Editing a minibinder against a Bacteroidota phage tail protein

The target was a phage tail protein from Bacteroidota, or possibly one domain of it. Its binding site consisted mostly of β-strands, which offered an open backbone edge and a patch of hydrophobic side chains among many lysines.

The target sequence was: MANINITSSECAWAHFEVKLLSKVIKGLKGFSTKKTVESEHIYGAGNEPIDIMKGNTKYEGNIKLLGFEADALNRAAQIAGYDDITEVPHELIVITISYKKKAGEKINTIVTSGVQFTEDGFEMEQGAKNREVTLPYIAMSRRMI

The starting design was a minibinder of 63 residues: SKREYEFSGYLGDDGTIYFSAKLDDKERVAIIKPSDKNKSVEFLSDEPLEEIFDAYEEFEKEN

Structure prediction before any mutation:
């Protein structure tokens, strides 16, 4: 295994935001984003395919937040008139994650749009200071800028 | 057929950052550890962090 010495300024967790109706939530502990693409070969009269047809594309993932940030996200949904984040229409939620590969290089940004959270992360009792909440979601689209 | 790309990140309590990219069944992991003011990167695999991000770009071009 080769050792590669890189300063923290060269490779960084640059930025995280969840935008919910003009409200921005920060404080990300983790994320996962997954794209699944189905495809099928199309055949004519011969034994070899003549084309490839793309099927469904699925976007899904999760974010991990400290408990107070998850609470803030649900509170923002409540201010907007919804019971919790799972009831906010997906048209209103965008997740933006930015990172750098190396110092001095372009910031890479993943924008996930049309986000529908499937769990609200609600807890009836206060957790520990470092309580982590995982909020799974499905989404309409994902782009890298 | 079915192609999958999963890209993940996690920020540990000590400031260690974990990145993971999984294309189908092949997974790459990079660990970025905080140390003094001149931090070092220690990889758990023989694949550098750049290859994790390049795998994502390749998947997007194919799908």
């Amino acid at each position: 295994m080769a050792n590669i010495n890189i300063t923290s300024s060269e490779c960084a967790w640059a930025h995280f935001e969840v935008k919910l109706l003009s409200k921005v939530i920060k404080g990300l502990k983790g994320f996962s984003t997954k794209k699944t693409v189905e495809s099928e070969h199309i055949y004519g009269a011969g034994n070899e395919p003549i084309d490839i047809m793309k099927g469904n594309t699925k976007y899904e993932g999760n974010i991990k937040l400290l408990g107070f940030e998850a609470d803030a996200l649900n509170r923002a949904a409540q201010i907007a008139g919804y019971d919790d984040i799972t009831e906010v229409p997906h048209e209103l939620i965008v997740i933006t994650i930015s990172y750098k590969k190396k110092a001095g290089e372009k910031i890479n940004t993943i924008v996930t749009s049309g986000v529908q959270f499937t769990e609200d992360g609600f807890e009836m009792e206060q957790g520990a200071k470092n309580r982590e909440v995982t909020l799974p979601y499905i989404a309409m689209s994902r782009r890298m800028i | 057929s079915k192609r999958e790309y999963e890209f993940s990140g996690y920020l540990g309590d000590d400031g260690t950052i974990y990145f993971s990219a999984k294309l189908d069944d092949k997974e790459r992991v990079a660990i970025i550890k905080p140390s003094d003011k001149n931090k070092s990167v220690e990889f758990l695999s023989d694949e550098p962090l750049e290859e994790i991000f390049d795998a994502y770009e390749e998947f997007e071009k194919e799908n």

All structures and outcomes were computed rather than measured, with each variant ranked by how a structure prediction model judged its interface.

In the starting complex, the binder's first strand ran antiparallel to the target's edge, with its odd-numbered residues from Ser1 to Leu11 making backbone hydrogen bonds to the target from Ser39 back to Lys29. A binder helix added aromatic contacts and salt bridges. Each round edited the parent, meaning the best binder up to that point, and was compared with it.

Round 1 made the edit Lys37→Leu in a binder loop that had no lasting contact with the target at that position. The variant ranked about level with the parent and was not kept. Leu37 met target Cys11, and binder Leu11 reached target Trp13, but these extra contacts apparently added little.

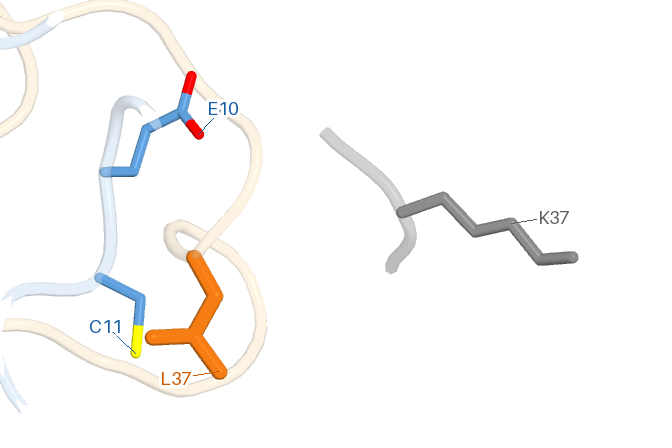
Lys37→Leu near target Glu10 and Cys11, with the old binder overlaid on the new pose, the old side chain gray, the new one orange and target residues blue. Throughout, dashed lines are the polar contacts of just the one model drawn; only those that persist from model to model count as bonds in the text.

Round 2 combined Ser1→Asn, Ser40→His and Leu49→Ile. Ser1 had hydrogen-bonded to target Ser39, Ser40 had no regular partner, and Leu49 only grazed target Lys101. The ranking hardly moved, and the parent stayed. Asn1 kept the backbone pairing but lost the side-chain bond, while His40 and Ile49 made no stable contacts, suggesting that little depended on the original side chains.

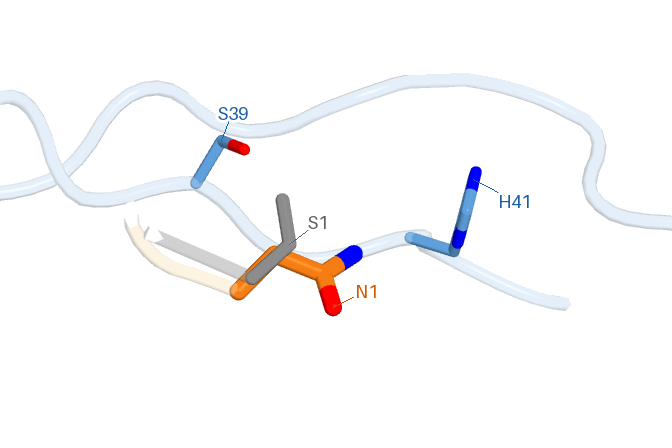
Ser1→Asn beside target Ser39 and His41.

Round 3 introduced Arg3→Glu, Glu4→Lys and Phe43→Arg. Arg3 had paired with the backbone of target Val37, Glu4 had formed a salt bridge with target Lys34, and Phe43 lay outside the interface. This design ranked far worse. It could not be placed reliably on the target. Lys4 may have repelled target Lys34, or Arg43 may have disturbed the binder's fold, but the effects could not be separated.

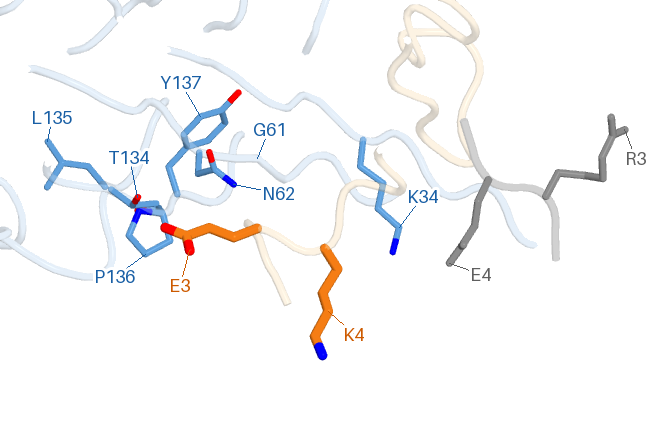
Glu4→Lys and Arg3→Glu overlaid on the parent's pose, with target residues including Lys34, Asn62 and Tyr137.

In round 4, Asn63→Gln lengthened the binder's terminal side chain, which rested against target Val37. No real change in rank followed, and the edit was dropped. Gln63 still touched Val37 and added a hydrogen bond involving backbone to target Lys54, probably worth little at a chain end.

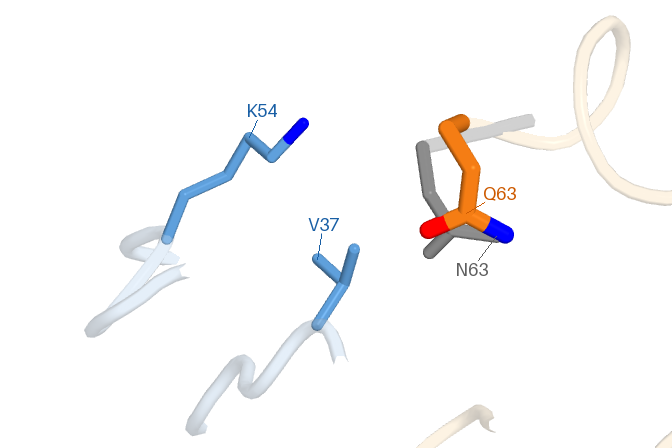
Asn63→Gln with target Val37 and Lys54.

Round 5 brought together Phe7→Leu, Ser40→Gly and Tyr56→Phe. On the first strand, Phe7 had sat among target Phe31, Thr33, Tyr99 and Ile110. On the helix, Tyr56 had touched target Met144 and hydrogen-bonded to target Arg142, while Ser40 had no partner. The variant ranked better and became the parent. Leu7 retained the contact with Phe31 and the backbone bond to Thr33, Phe56 lay against Ile110, Arg142 and Met144, and Gly40 just brushed target Thr7. A smaller residue at position 7 and a ring without a hydroxyl at 56 may have shared the hydrophobic patch more comfortably, though no single edit could be credited.

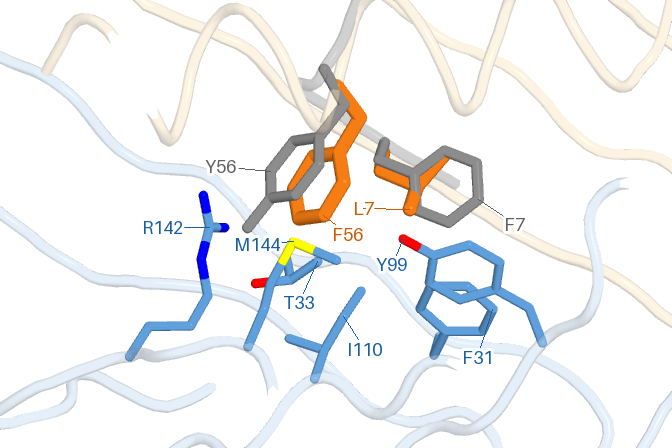
Phe7→Leu and Tyr56→Phe among target Phe31, Thr33, Tyr99, Ile110, Arg142 and Met144.

Round 6 tested Ser1→Asn, Tyr10→Phe and Glu60→Phe. Ser1 had bonded to target Ser39, Tyr10 had lain against target Lys29 and Lys64 while hydrogen-bonding to Glu132, and Glu60 had formed salt bridges with target Lys35 and Arg142. The result ranked far worse. Phe10 kept only Lys64, and Phe60 touched target Arg142 and Met144 but could offer no charge. Since Asn1 had been tolerated earlier, the lost polar interactions at positions 10 and 60 were the likelier cause.

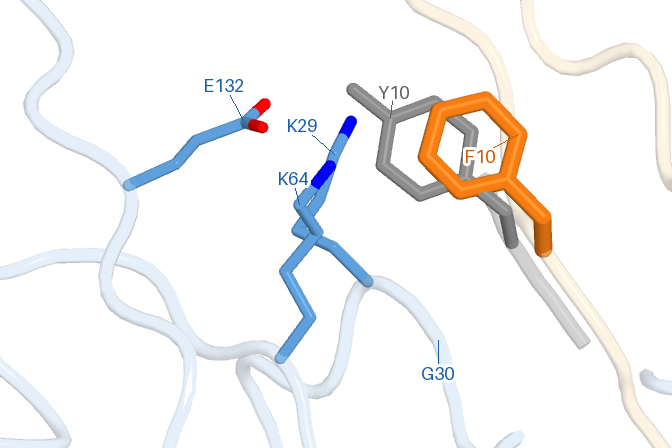
Tyr10→Phe with target Lys29, Gly30, Lys64 and Glu132.

Round 7 applied Ser8→Phe to a first-strand residue that touched target Ser32. The variant ranked much like the parent, which was retained. Phe8 met the same serine, so this position seemed to have room for a ring without rewarding it.

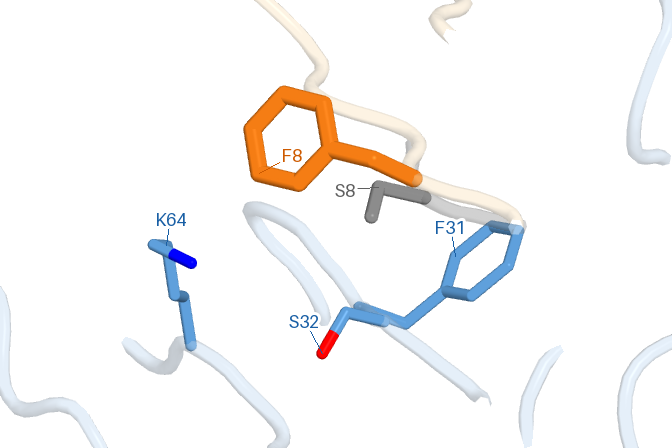
Ser8→Phe near target Phe31, Ser32 and Lys64.

In round 8, the single edit Leu7→Gln replaced a side chain lying against target Phe31. It ranked far worse. Gln7 kept the backbone bond to target Thr33 but lost Phe31, the binder shifted, and its helix gave up the hydrogen bond from Glu57 to target Tyr99. Glutamine is close to leucine in size, so the likely fault was a polar amide in a hydrophobic setting.

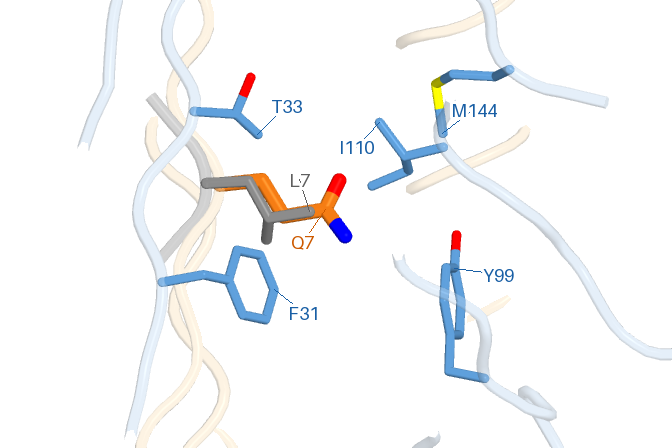
Leu7→Gln with target Phe31, Thr33, Tyr99, Ile110 and Met144.

Round 9 joined Leu7→Gln to Phe56→Leu and Asn63→Gln. On the target, Leu7 had contacted Phe31, Phe56 had covered Ile110, Arg142 and Met144, and Asn63 had touched Val37. The combination ranked far worse than the parent. Gln63 stayed by Val37, but Gln7 lost Phe31 and Leu56 held none of the ring's contacts. Gln7 alone could have explained the fall, leaving the cost of Leu56 uncertain.

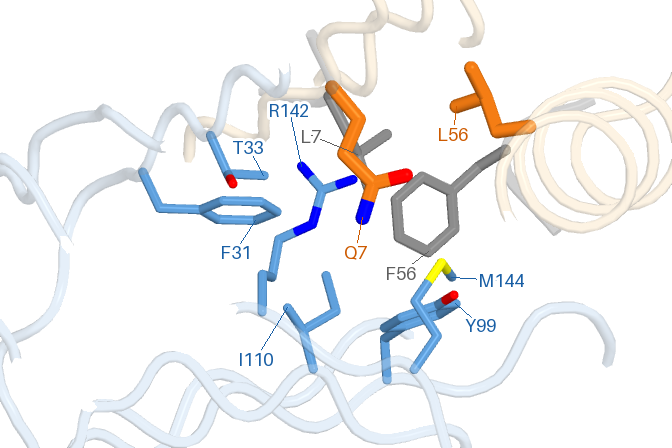
Leu7→Gln and Phe56→Leu facing target Phe31, Thr33, Tyr99, Ile110, Arg142 and Met144.

Round 10 comprised Gly9→Pro, Phe19→Leu and Phe56→Tyr. Gly9 had paired with the backbone of target Phe31, Phe19 had leaned on that residue from the second strand, and Phe56 had met target Ile110, Arg142 and Met144. The design ranked far worse, and no trustworthy binding arrangement emerged. Proline lacks the amide hydrogen used in strand pairing, making it the chief suspect, although the other edits may have contributed.

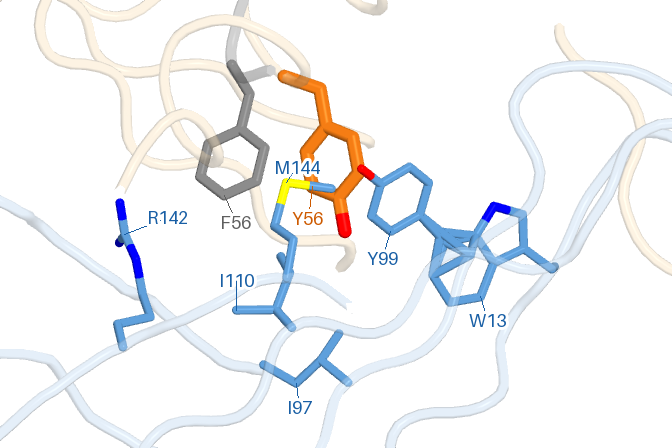
Phe56→Tyr overlaid on the parent's pose, with target Trp13, Ile97, Tyr99, Ile110, Arg142 and Met144.

Round 11 made the edits Leu7→Gln, Phe56→Leu and Glu57→Ile. Leu7 and Phe56 had occupied the hydrophobic patch, while Glu57 had made a hydrogen bond to target Tyr99 and a salt bridge to target Lys101. The ranking was far worse. In a shifted pose, Gln7 still reached target Phe31, but Leu56 and Ile57 only skimmed target Met144. Merely touching Phe31 was apparently insufficient, and the loosened helix may have added to the cost of the polar residue.

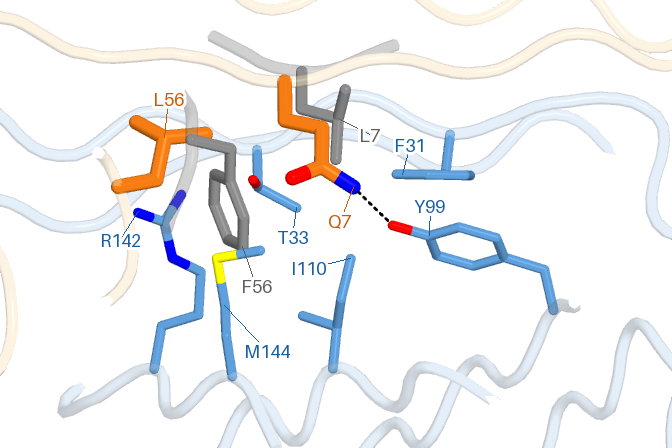
Leu7→Gln and Phe56→Leu with target Phe31, Thr33, Tyr99, Ile110, Arg142 and Met144.

Round 12 tried Phe53→Ile on the helix, where the ring had rested against target Tyr99 and Lys101. This ranked worse. Ile53 kept both neighbours, so the local contacts did not explain the result, although binder Glu4 lost a hydrogen bond to target Thr36. A flat ring may fit this surface more closely than a branched chain.

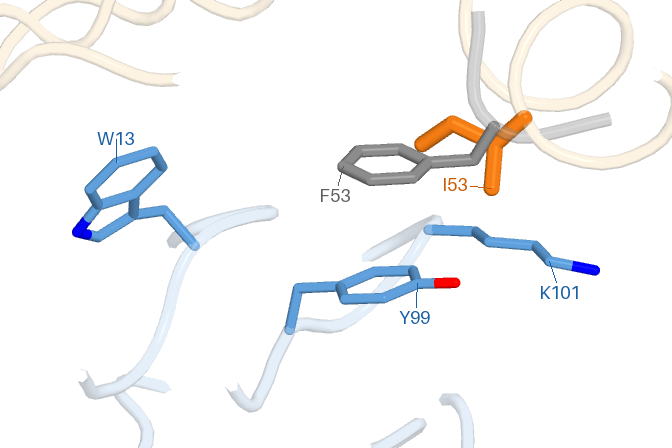
Phe53→Ile beside target Trp13, Tyr99 and Lys101.

Round 13 combined Glu6→Arg, Phe19→Lys and Phe53→His. Glu6 had hydrogen-bonded to target Ser32 and touched Lys34, Phe19 had contacted target Phe31, and Phe53 had met target Tyr99 and Lys101. The variant ranked far worse. Its position on the target was too uncertain to read contacts from. Added positive charge near a lysine-rich site and the loss of hydrophobic rings were both plausible causes.

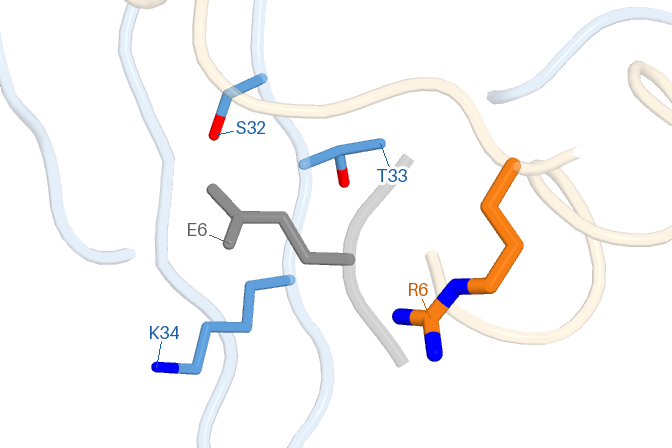
Glu6→Arg overlaid on the parent's pose, near target Ser32, Thr33 and Lys34.

In round 14, Tyr5→Met changed a first-strand residue whose only interaction with the target was backbone pairing with Lys35. The edit ranked better and was carried forward into a new parent. Met5 made the same pairing and nothing more, so the contacts gave no explanation. A slimmer, flexible side chain may simply have been easier to accommodate.

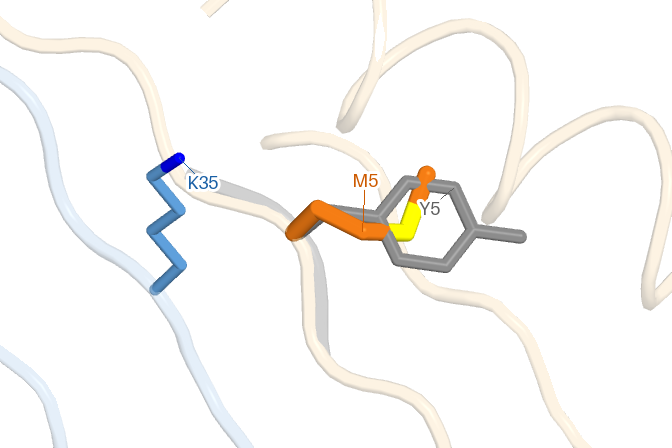
Tyr5→Met opposite target Lys35.

Round 15 introduced Glu4→Asn, Glu6→Asp and Leu49→Phe. The glutamates had flanked target Lys34, with Glu4 forming a salt bridge to it and Glu6 bonding to target Ser32, while Leu49 lay at the fringe of target Lys100 and Lys101. Together they ranked far worse. The salt bridge and the bond to Ser32 disappeared, although Asn4 bonded to target Thr36 and Phe49 met target Ala12 and Lys101. The glutamates' reach and charge probably mattered, but an effect of Phe49 could not be excluded.

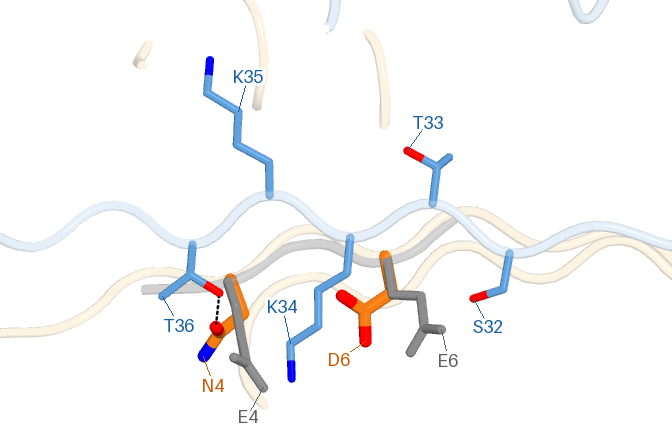
Glu4→Asn and Glu6→Asp along target Ser32 to Thr36.

Round 16 used Gly9→Met to add a side chain where only the backbone had engaged target Phe31. The rank was essentially unchanged, and glycine stayed. Met9 preserved the pairing and settled against target Gly30 and Phe31, which suggested available space but little to gain from filling it.

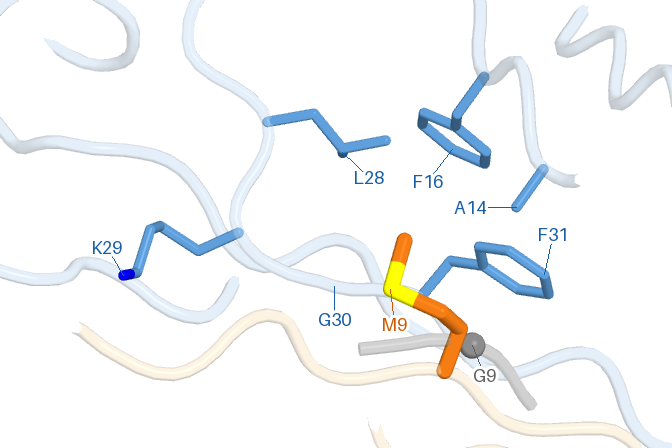
Gly9→Met among target Ala14, Phe16 and Leu28 to Phe31.

Round 17 tested Leu7→Thr, Val41→Trp and Phe56→Tyr. Leu7 had touched target Phe31, Val41 had no consistent partner, and Phe56 had met target Ile110, Arg142 and Met144. This variant ranked far worse. Thr7 lost Phe31, Trp41 found no lasting contact, and binder Glu4 lost its salt bridge to target Lys34. Tyr56 kept its neighbours and regained the hydrogen bond to Arg142, so the small, polar Thr7 seemed the likeliest cause, though it was not tested alone.

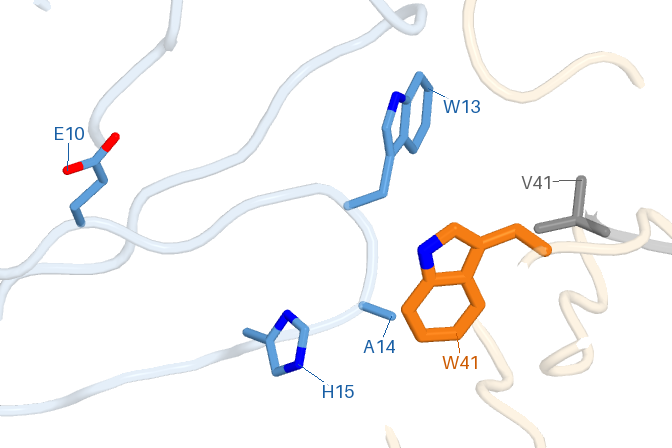
Val41→Trp with target Glu10, Trp13, Ala14 and His15.

In round 18, Gly9→Trp replaced the glycine paired with target Phe31. The design ranked worse than the parent. Trp9 kept the backbone bond and spread across target Phe16 and Leu28 to Phe31, while neighbouring binder Ser8 lost touch with target Ser32. Given that methionine had been tolerated, the rigid indole probably crowded the paired strands despite its broader contact.

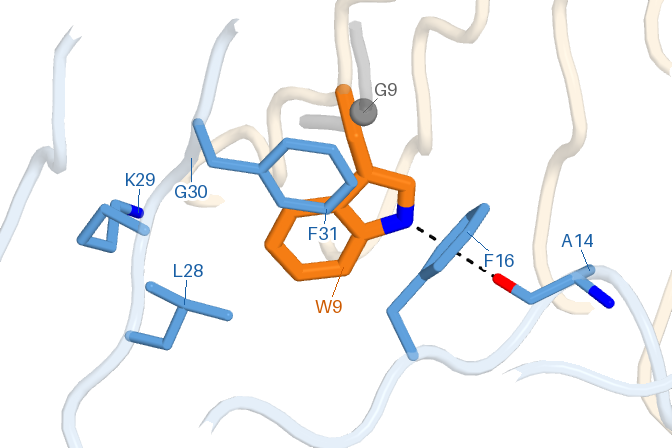
Gly9→Trp among target Ala14, Phe16 and Leu28 to Phe31.

Round 19 combined Met5→Tyr, Val41→Tyr and Phe59→Trp. Met5 had paired with target Lys35, Phe59 had rested against that lysine, and Val41 had made no regular contact. The variant ranked worse. Tyr5 and Trp59 kept those interactions and Tyr41 reached target Cys11, but binder Glu60 lost its salt bridge to Lys35. Undoing the favorable edit at position 5 may have been enough to explain the decline.

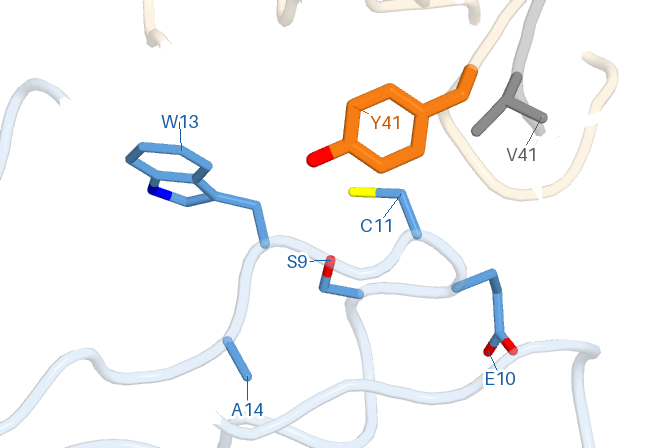
Val41→Tyr near target Ser9, Glu10, Cys11, Trp13 and Ala14.

The best design overall was the one from round 14, carrying Tyr5→Met, Phe7→Leu, Ser40→Gly and Tyr56→Phe. It ranked far better than the starting design, and its interface was predicted with confidence.

Its sequence was: SKREMELSGYLGDDGTIYFSAKLDDKERVAIIKPSDKNKGVEFLSDEPLEEIFDAFEEFEKEN

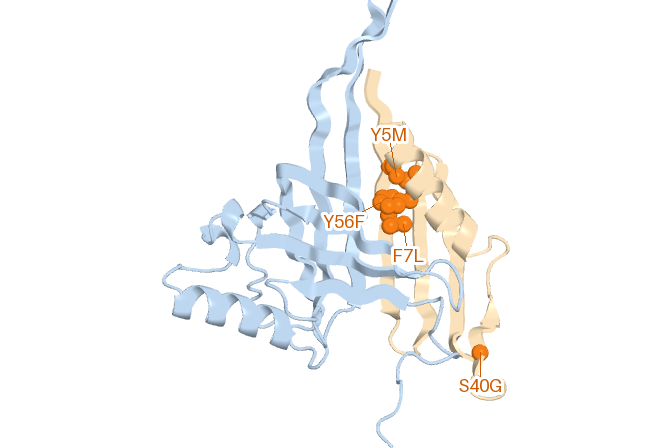
The whole final complex, with the target pale blue, the binder pale orange and side chains that differ from the start as orange spheres.

Taken together, the predictions favored a binder whose first strand paired without interruption along target Lys29 to Ser39. The clearest side-chain requirement was a hydrophobic residue at binder position 7, with leucine against target Phe31 in the best design. Methionine was preferred to tyrosine at position 5, and glycine sufficed at position 9. On the helix, phenylalanine was favored over isoleucine at position 53, beside target Tyr99 and Lys101. The best design also placed Phe56 over target Ile110, Arg142 and Met144, although its contribution was never isolated.

Around this core, on the weaker evidence of combined edits, the predictions favored keeping binder Glu4 and Glu6 beside target Lys34, Tyr10 bonded to target Glu132, and the helix's acidic residues facing target Lys35, Lys101, Lys102 and Arg142. They argued against polar residues at position 7, tryptophan and probably proline at position 9, and new positive charge near the target's lysines. Extra contacts from binder positions 9, 37 and 63 brought no gain in predicted binding.